Scientist: The target is a Dabb family protein from Microbacteriaceae: MTTASERLHTELLEVGVERFTSSTYKPGPVLHIVLFRFDDGVQHNRRDHAVASFHMLAQSERDGRPYIESIVSGAQLSGEDGANDYEYGFVVRFGSLGDRNYYVGEPIITDPRHYDTLHAAFKKEIGPLLRPQDGVQVMDFLPDPHRRDARRAYK

The starting binder is a nanobody, numbered sequentially: QVQLQESGGGLVQAGGSLRLSCAVSGSLFAIVLVDWYRQAPGKQRELVASLTSFGVTNYADSVKGRFTITRDNAKNTVYLQMNSLKPEDTAVYYCHAHILRLGGRRRISQYWGQGTQVTVSS

Predicted complex (target, then binder):
Amino acid sequence: MTTASERLHTELLEVGVERFTSSTYKPGPVLHIVLFRFDDGVQHNRRDHAVASFHMLAQSERDGRPYIESIVSGAQLSGEDGANDYEYGFVVRFGSLGDRNYYVGEPIITDPRHYDTLHAAFKKEIGPLLRPQDGVQVMDFLPDPHRRDARRAYK
Amino acid sequence: QVQLQESGGGLVQAGGSLRLSCAVSGSLFAIVLVDWYRQAPGKQRELVASLTSFGVTNYADSVKGRFTITRDNAKNTVYLQMNSLKPEDTAVYYCHAHILRLGGRRRISQYWGQGTQVTVSS
Repeated sequence: MTTASERLHTELLEVGVERFTSSTYKPGPVLHIVLFRFDDGVQHNRRDHAVASFHMLAQSERDGRPYIESIVSGAQLSGEDGANDYEYGFVVRFGSLGDRNYYVGEPIITDPRHYDTLHAAFKKEIGPLLRPQDGVQVMDFLPDPHRRDARRAYK
Repeated sequence: QVQLQESGGGLVQAGGSLRLSCAVSGSLFAIVLVDWYRQAPGKQRELVASLTSFGVTNYADSVKGRFTITRDNAKNTVYLQMNSLKPEDTAVYYCHAHILRLGGRRRISQYWGQGTQVTVSS
């Protein structure tokens, strides 16, 4: 049984860093889900700064063009036990696996010429604002074309 | 168009100091993030120091306490003060910047300098 990290490292070795991070490296789109748990002592204005800084990443270019299709976010509204005190959520959309790979960077991509170092700097800037344990949760997935919502069923 | 111009590299004995400069020039821009990377022979390029437009700094563990990144907003220039240099600090040092372009659509673009050699002899 191999981890997702191990599978990505193997994939990188197989296709090479340029293809692995290419905007045309399919499939896509990719949804990247991020949940934040801020440390208890973090002031409101610093939380707002972290959220604004996250949204600013959507303006980042690679190879002279934007590559992040959208960032949508909002405060936690769930009262369910499964909310686990996560306070803020983000949905990031990429057009391809390659754009997602370029965005994520380390530890998989170690050459800063092949990842978004603005995102890397963002992570270092806001890391101290998050709870030391489980302050961030991440899930990446490809939308399953066979599980489209019922809106396509209405005419 | 935005350009980065580096200076200040050279040869220095262990224990010595150097100050690297990176001047950012152009029109209709704001600096979002500036940083210094280095690349030693046979190694990957690595972050040395970074400075955000909000004044937040980060340093590689290997340089903490010895290197200081600063900027002069009036001159759009970033400095890396390198003290207590060690032979392990020998590398090509690159200035790198994320620049918000203010004309037209607001976009953040990346620019790399050409690199400047720092050599620390024992």

Where does it sit?

Colleague: On a patch of helices and loops. Its CDR1 meets target Leu118 and Ala121, CDR2 reaches His49, Lys124 and Glu125, CDR3 runs past Gln59, Glu61 and Thr117, and the framework covers Pro112. All structures and binding effects here come from computation, not measurement.

Scientist: Call the best design so far the template. Would you keep N58T, in CDR2, or drop it?

Colleague: Either way; predicted binding hardly shifts. Binder Asn58 rests against target Lys124, while threonine only grazes it, so that contact seems to matter little. The template stays.

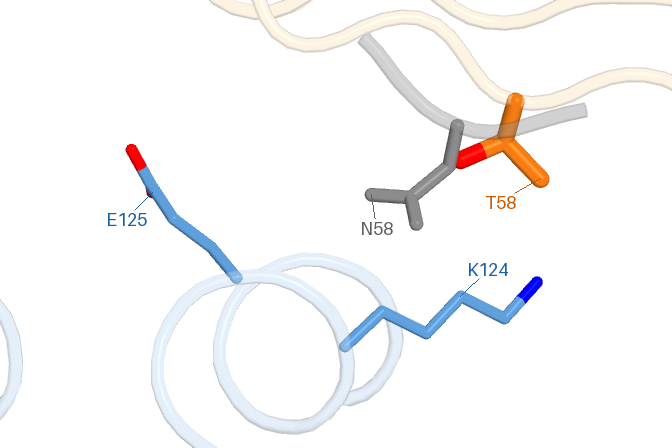
N58T near target Lys124 and Glu125, with the old side chain gray, the new one orange and target residues blue. Throughout, dashed lines are the polar contacts of just the one model drawn; some don't hold up in repeat predictions, and the text doesn't count them.

Scientist: What is the net effect of F54N/R101K/R107N?

Colleague: A large predicted loss, with no reliable placement of the binder. In the template, Phe54 touches target His49, Arg101 forms a salt bridge with Glu61, and Arg107 lies against Glu61 and Pro66. The shorter replacements may lack the reach, but their effects can't be separated.

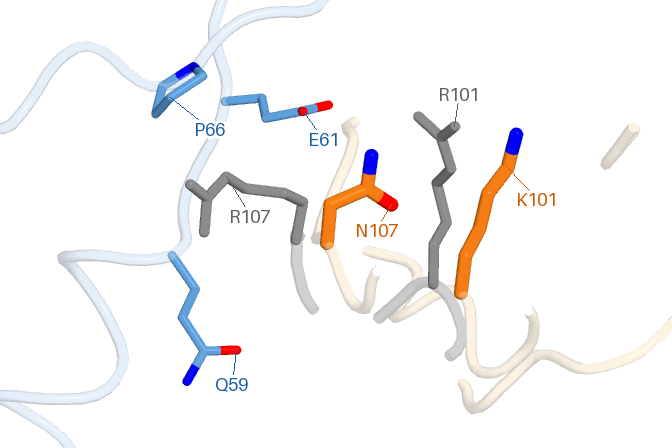
R107N and R101K, overlaid on the template's pose, near target Gln59, Glu61 and Pro66.

Scientist: How does predicted affinity change with L33T/S109E/Q110D?

Colleague: It falls sharply, and no dependable pose emerges. Binder Leu33 covers target Leu118 and Ala121, while Ser109 and Gln110 hydrogen-bond to Glu61 and Tyr102. Threonine offers less hydrophobic surface, and the new acids could repel Glu61.

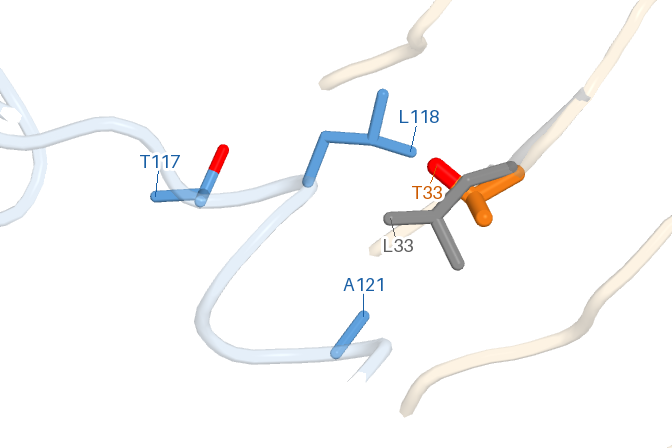
L33T, overlaid on the template's pose, near target Thr117, Leu118 and Ala121.

Scientist: Does T52Y make a stronger binder or a weaker one?

Colleague: A stronger one, as modelled. Thr52 in CDR2 only brushes target Glu125, whereas tyrosine lies against Ala121 and Lys124. Its ring probably fills space that threonine leaves empty. This becomes the template.

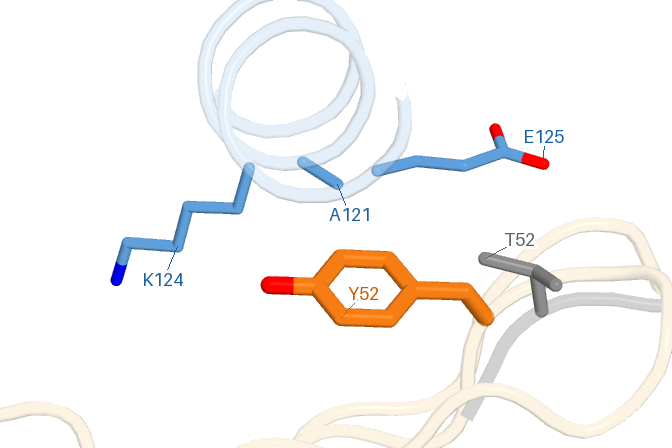
T52Y beside target Ala121, Lys124 and Glu125.

Scientist: Keep or drop L33I/F54W/N58T?

Colleague: Drop it; predicted binding suffers badly, and the placement is uncertain. Binder Phe54 and Asn58 contribute little contact in this template, but Leu33 sits on target Leu118 and Ala121. Isoleucine branches nearer the backbone and may fit poorly there, though it isn't tested alone.

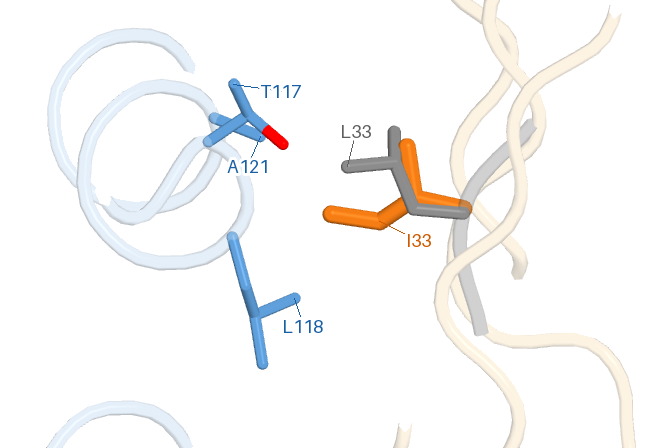
L33I, overlaid on the template's pose, near target Thr117, Leu118 and Ala121.

Scientist: What is the net effect of F54W/V56F/G103S?

Colleague: A net gain in predicted binding, giving a new template. Binder Phe54 and Val56 have no lasting contacts. Trp54 spans target His49, Met56 and Glu125, hydrogen-bonding to the glutamate, and Phe56 meets Lys124 and Glu125. Binder Tyr52 also gains hydrogen bonds to the target backbone at Ala121 and Phe122. Ser103, like the glycine, makes no stable contact, so the larger rings are the likelier cause.

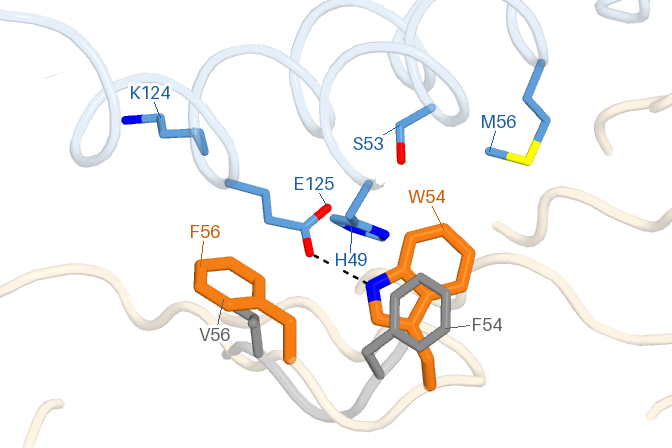
F54W and V56F among target His49, Ser53, Met56, Lys124 and Glu125.

Scientist: Describe the change in affinity from F56Y/R106F/R107I.

Colleague: Predicted affinity falls steeply, and the contacts don't explain it well. Binder Tyr56 keeps target Glu125 and trades contact with Lys124 for a hydrogen bond to its backbone. Phe106 and Ile107 touch what the arginines did, though Leu33 loses target Ala121. Removing positive charge near target Glu61 may contribute.

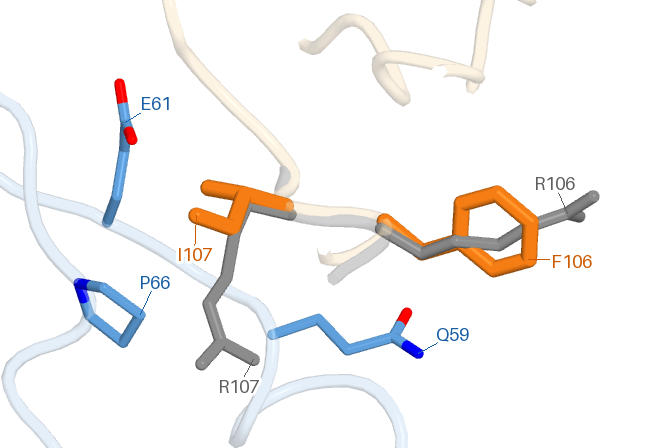
R107I and R106F near target Gln59, Glu61 and Pro66.

Scientist: Is Y52F/F56L/N58D stronger than the template, or weaker?

Colleague: Much weaker, by prediction. Lacking the hydroxyl, binder Phe52 loses the hydrogen bonds to the target backbone. Leu56 loses target Lys124, and binder Leu33 and Trp54 lose Leu118 and Met56, respectively. Asp58 gains a salt bridge with Lys124, which apparently can't compensate.

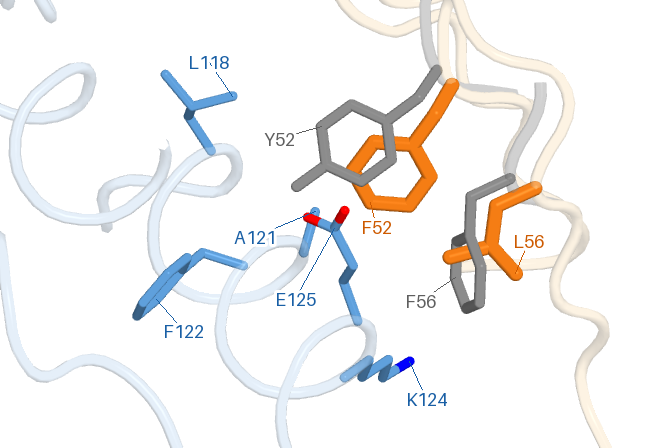
Y52F and F56L near target Leu118, Ala121, Phe122, Lys124 and Glu125.

Scientist: Would you keep Y52V/N58R/I108K?

Colleague: Drop it; expected binding is far poorer, without a trustworthy pose. Valine can't supply the hydroxyl of binder Tyr52, and Arg58 could repel target Lys124. Binder Ile108 nestles against target Met56, Gln59 and Leu118 while its backbone pairs with Gln59 and Glu61, so lysine would bring charge into a largely hydrophobic spot. Any of these could be responsible.

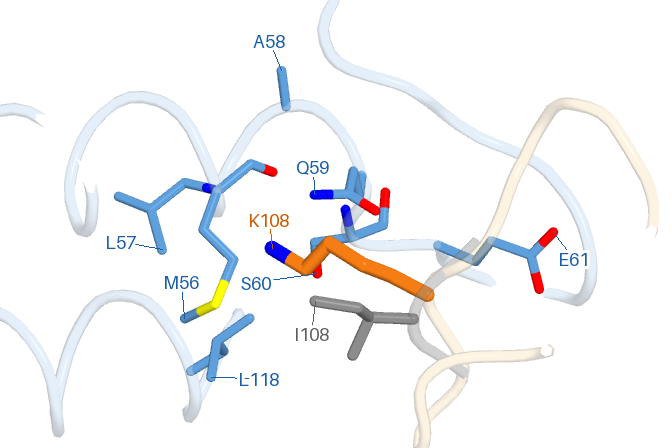
I108K, overlaid on the template's pose, near target Met56, Gln59, Glu61 and Leu118.

Scientist: What is the net effect of L100G?

Colleague: Essentially none is predicted. Leu100 in CDR3 only skims target Gln59, and glycine makes no lasting contact, so the side chain looks dispensable. The template is unchanged.

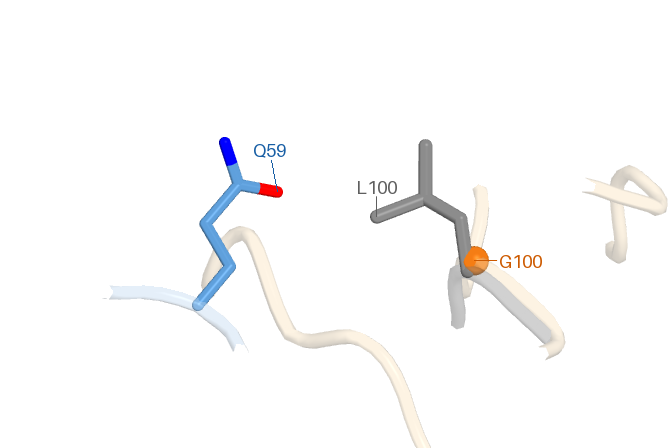
L100G near target Gln59.

Scientist: What happens to predicted affinity with H98R?

Colleague: It plunges, and the binder has no credible placement. His98 in CDR3 hydrogen-bonds to target Thr117 and the backbone of Leu118, and leans on that leucine. A long, charged arginine probably can't fit the same space or reproduce those bonds.

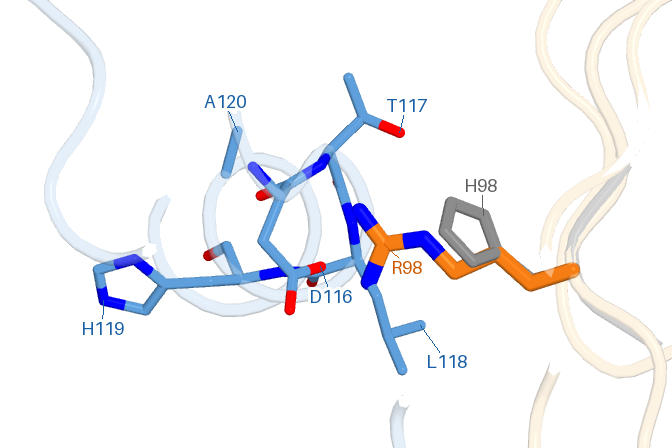
H98R, overlaid on the template's pose, near target Asp116, Thr117 and Leu118.

Scientist: Stronger or weaker with D35Y/F56I/S109R?

Colleague: Neither; it is predicted to bind about equally. Binder Asp35 scarcely reaches target Thr117, while tyrosine contacts it and hydrogen-bonds to the backbone there and at Ala121. Arg109 replaces a hydrogen bond to Glu61 with a salt bridge, and Ile56 keeps Glu125 but loses Lys124. Gains and losses may cancel, and the template stays.

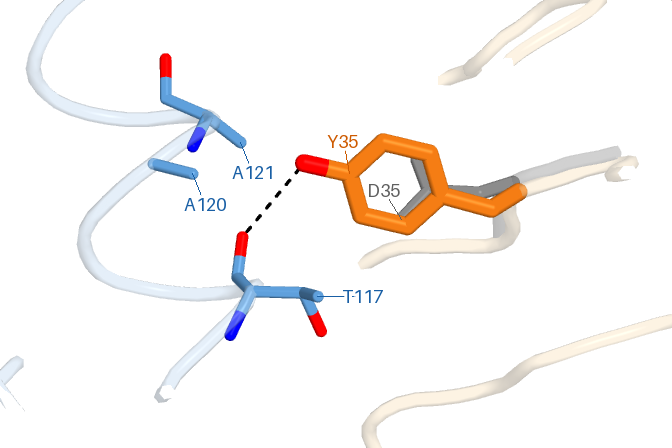
D35Y beside target Thr117, Ala120 and Ala121.

Scientist: Keep or drop H96T?

Colleague: Drop it; modelled binding suffers. Binder His96 touches and hydrogen-bonds to target Thr117. Threonine has no stable contact, and the binder adopts a different pose, suggesting that the histidine helps set its orientation.

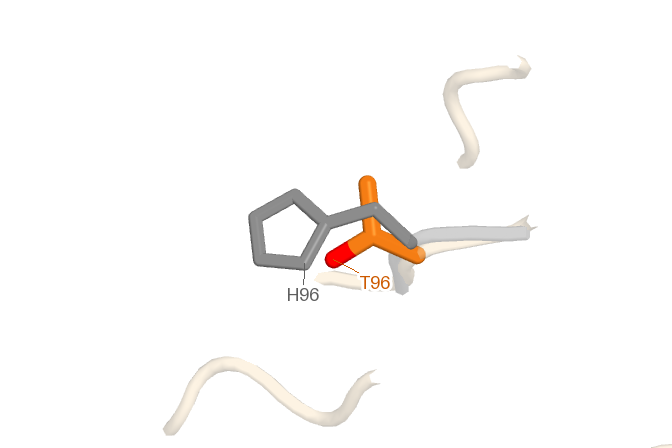
H96T, with the old binder overlaid on the new pose and no target residue close enough to draw.

Scientist: What is the net effect of H98I/R107K/I108N?

Colleague: A heavy predicted loss, leaving the pose unresolved. Binder Ile98 can't make the histidine's hydrogen bonds to target Thr117 and Leu118, and Asn108 puts a polar group where isoleucine meets Met56 and Leu118. Lys107 retains the charge near Glu61, so it seems the mildest mutation, but none is isolated.

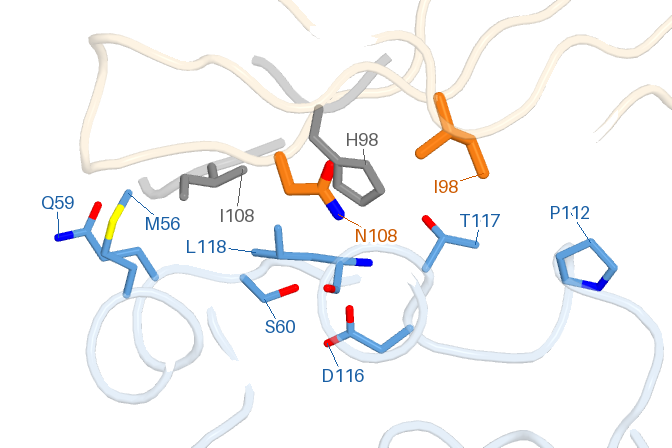
I108N and H98I near target Met56, Gln59, Thr117 and Leu118.

Scientist: How does affinity respond to L100G/R105P/Q110N?

Colleague: Predicted affinity rises, and this becomes the template. Binder Gln110 hydrogen-bonds to target Tyr102, whereas the shorter Asn110 bonds to the backbone of Glu61. Binder Arg106 settles against Gln59, while His98 loses its bond to the Leu118 backbone. Neither Gly100 nor Pro105 holds a target contact, though proline may stiffen CDR3. Since L100G alone changes little, R105P, Q110N or the combination probably accounts for the gain.

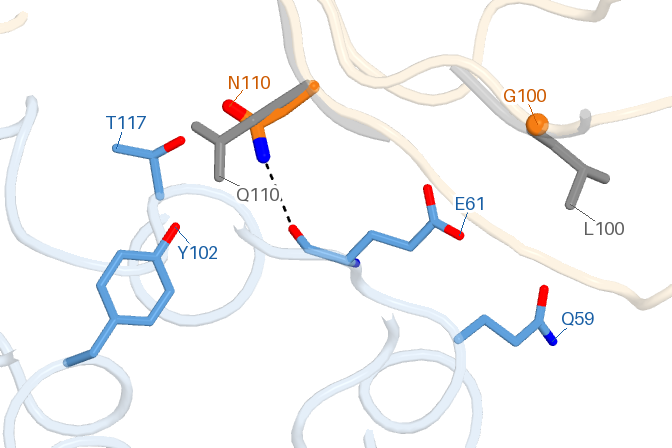
Q110N and L100G near target Gln59, Glu61, Tyr102 and Thr117.

Scientist: Which design is best overall?

Colleague: That one, carrying T52Y/F54W/V56F/L100G/G103S/R105P/Q110N. It is predicted to bind far better than the start, with a confidently modelled interface.

Its sequence is: QVQLQESGGGLVQAGGSLRLSCAVSGSLFAIVLVDWYRQAPGKQRELVASLYSWGFTNYADSVKGRFTITRDNAKNTVYLQMNSLKPEDTAVYYCHAHIGRLSGPRRISNYWGQGTQVTVSS

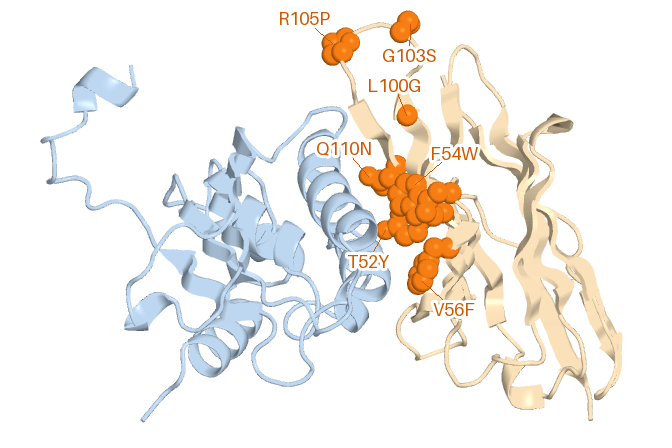
The final complex, with the target pale blue, the binder pale orange and side chains that differ from the start as orange spheres.

Scientist: So what does this target want from a binder?

Colleague: The predictions favor large aromatics in CDR2: Tyr52, with its hydroxyl on the target backbone at Ala121 and Phe122, and Trp54, across target His49, Met56 and Glu125. Binder position 56 takes phenylalanine, though isoleucine is tolerated in one combination.

They also favor keeping binder His96 and His98 against target Thr117, since replacing either alone hurts. Hydrophobic Leu33 and Ile108 cover target Leu118, and the framework's Tyr37, Arg45 and Trp112 cover Pro112. Around target Glu61, the preference appears to be for positive charges and hydrogen-bond donors, supplied by binder Arg101, Arg107, Ser109 and Asn110.

Avoid acids near target Glu61, polar replacements for binder Ile108, altering Leu33 and removing the Tyr52 hydroxyl, although those warnings rest on combined mutations. Binder positions 58 and 100 look more forgiving, accepting threonine and glycine with little predicted change.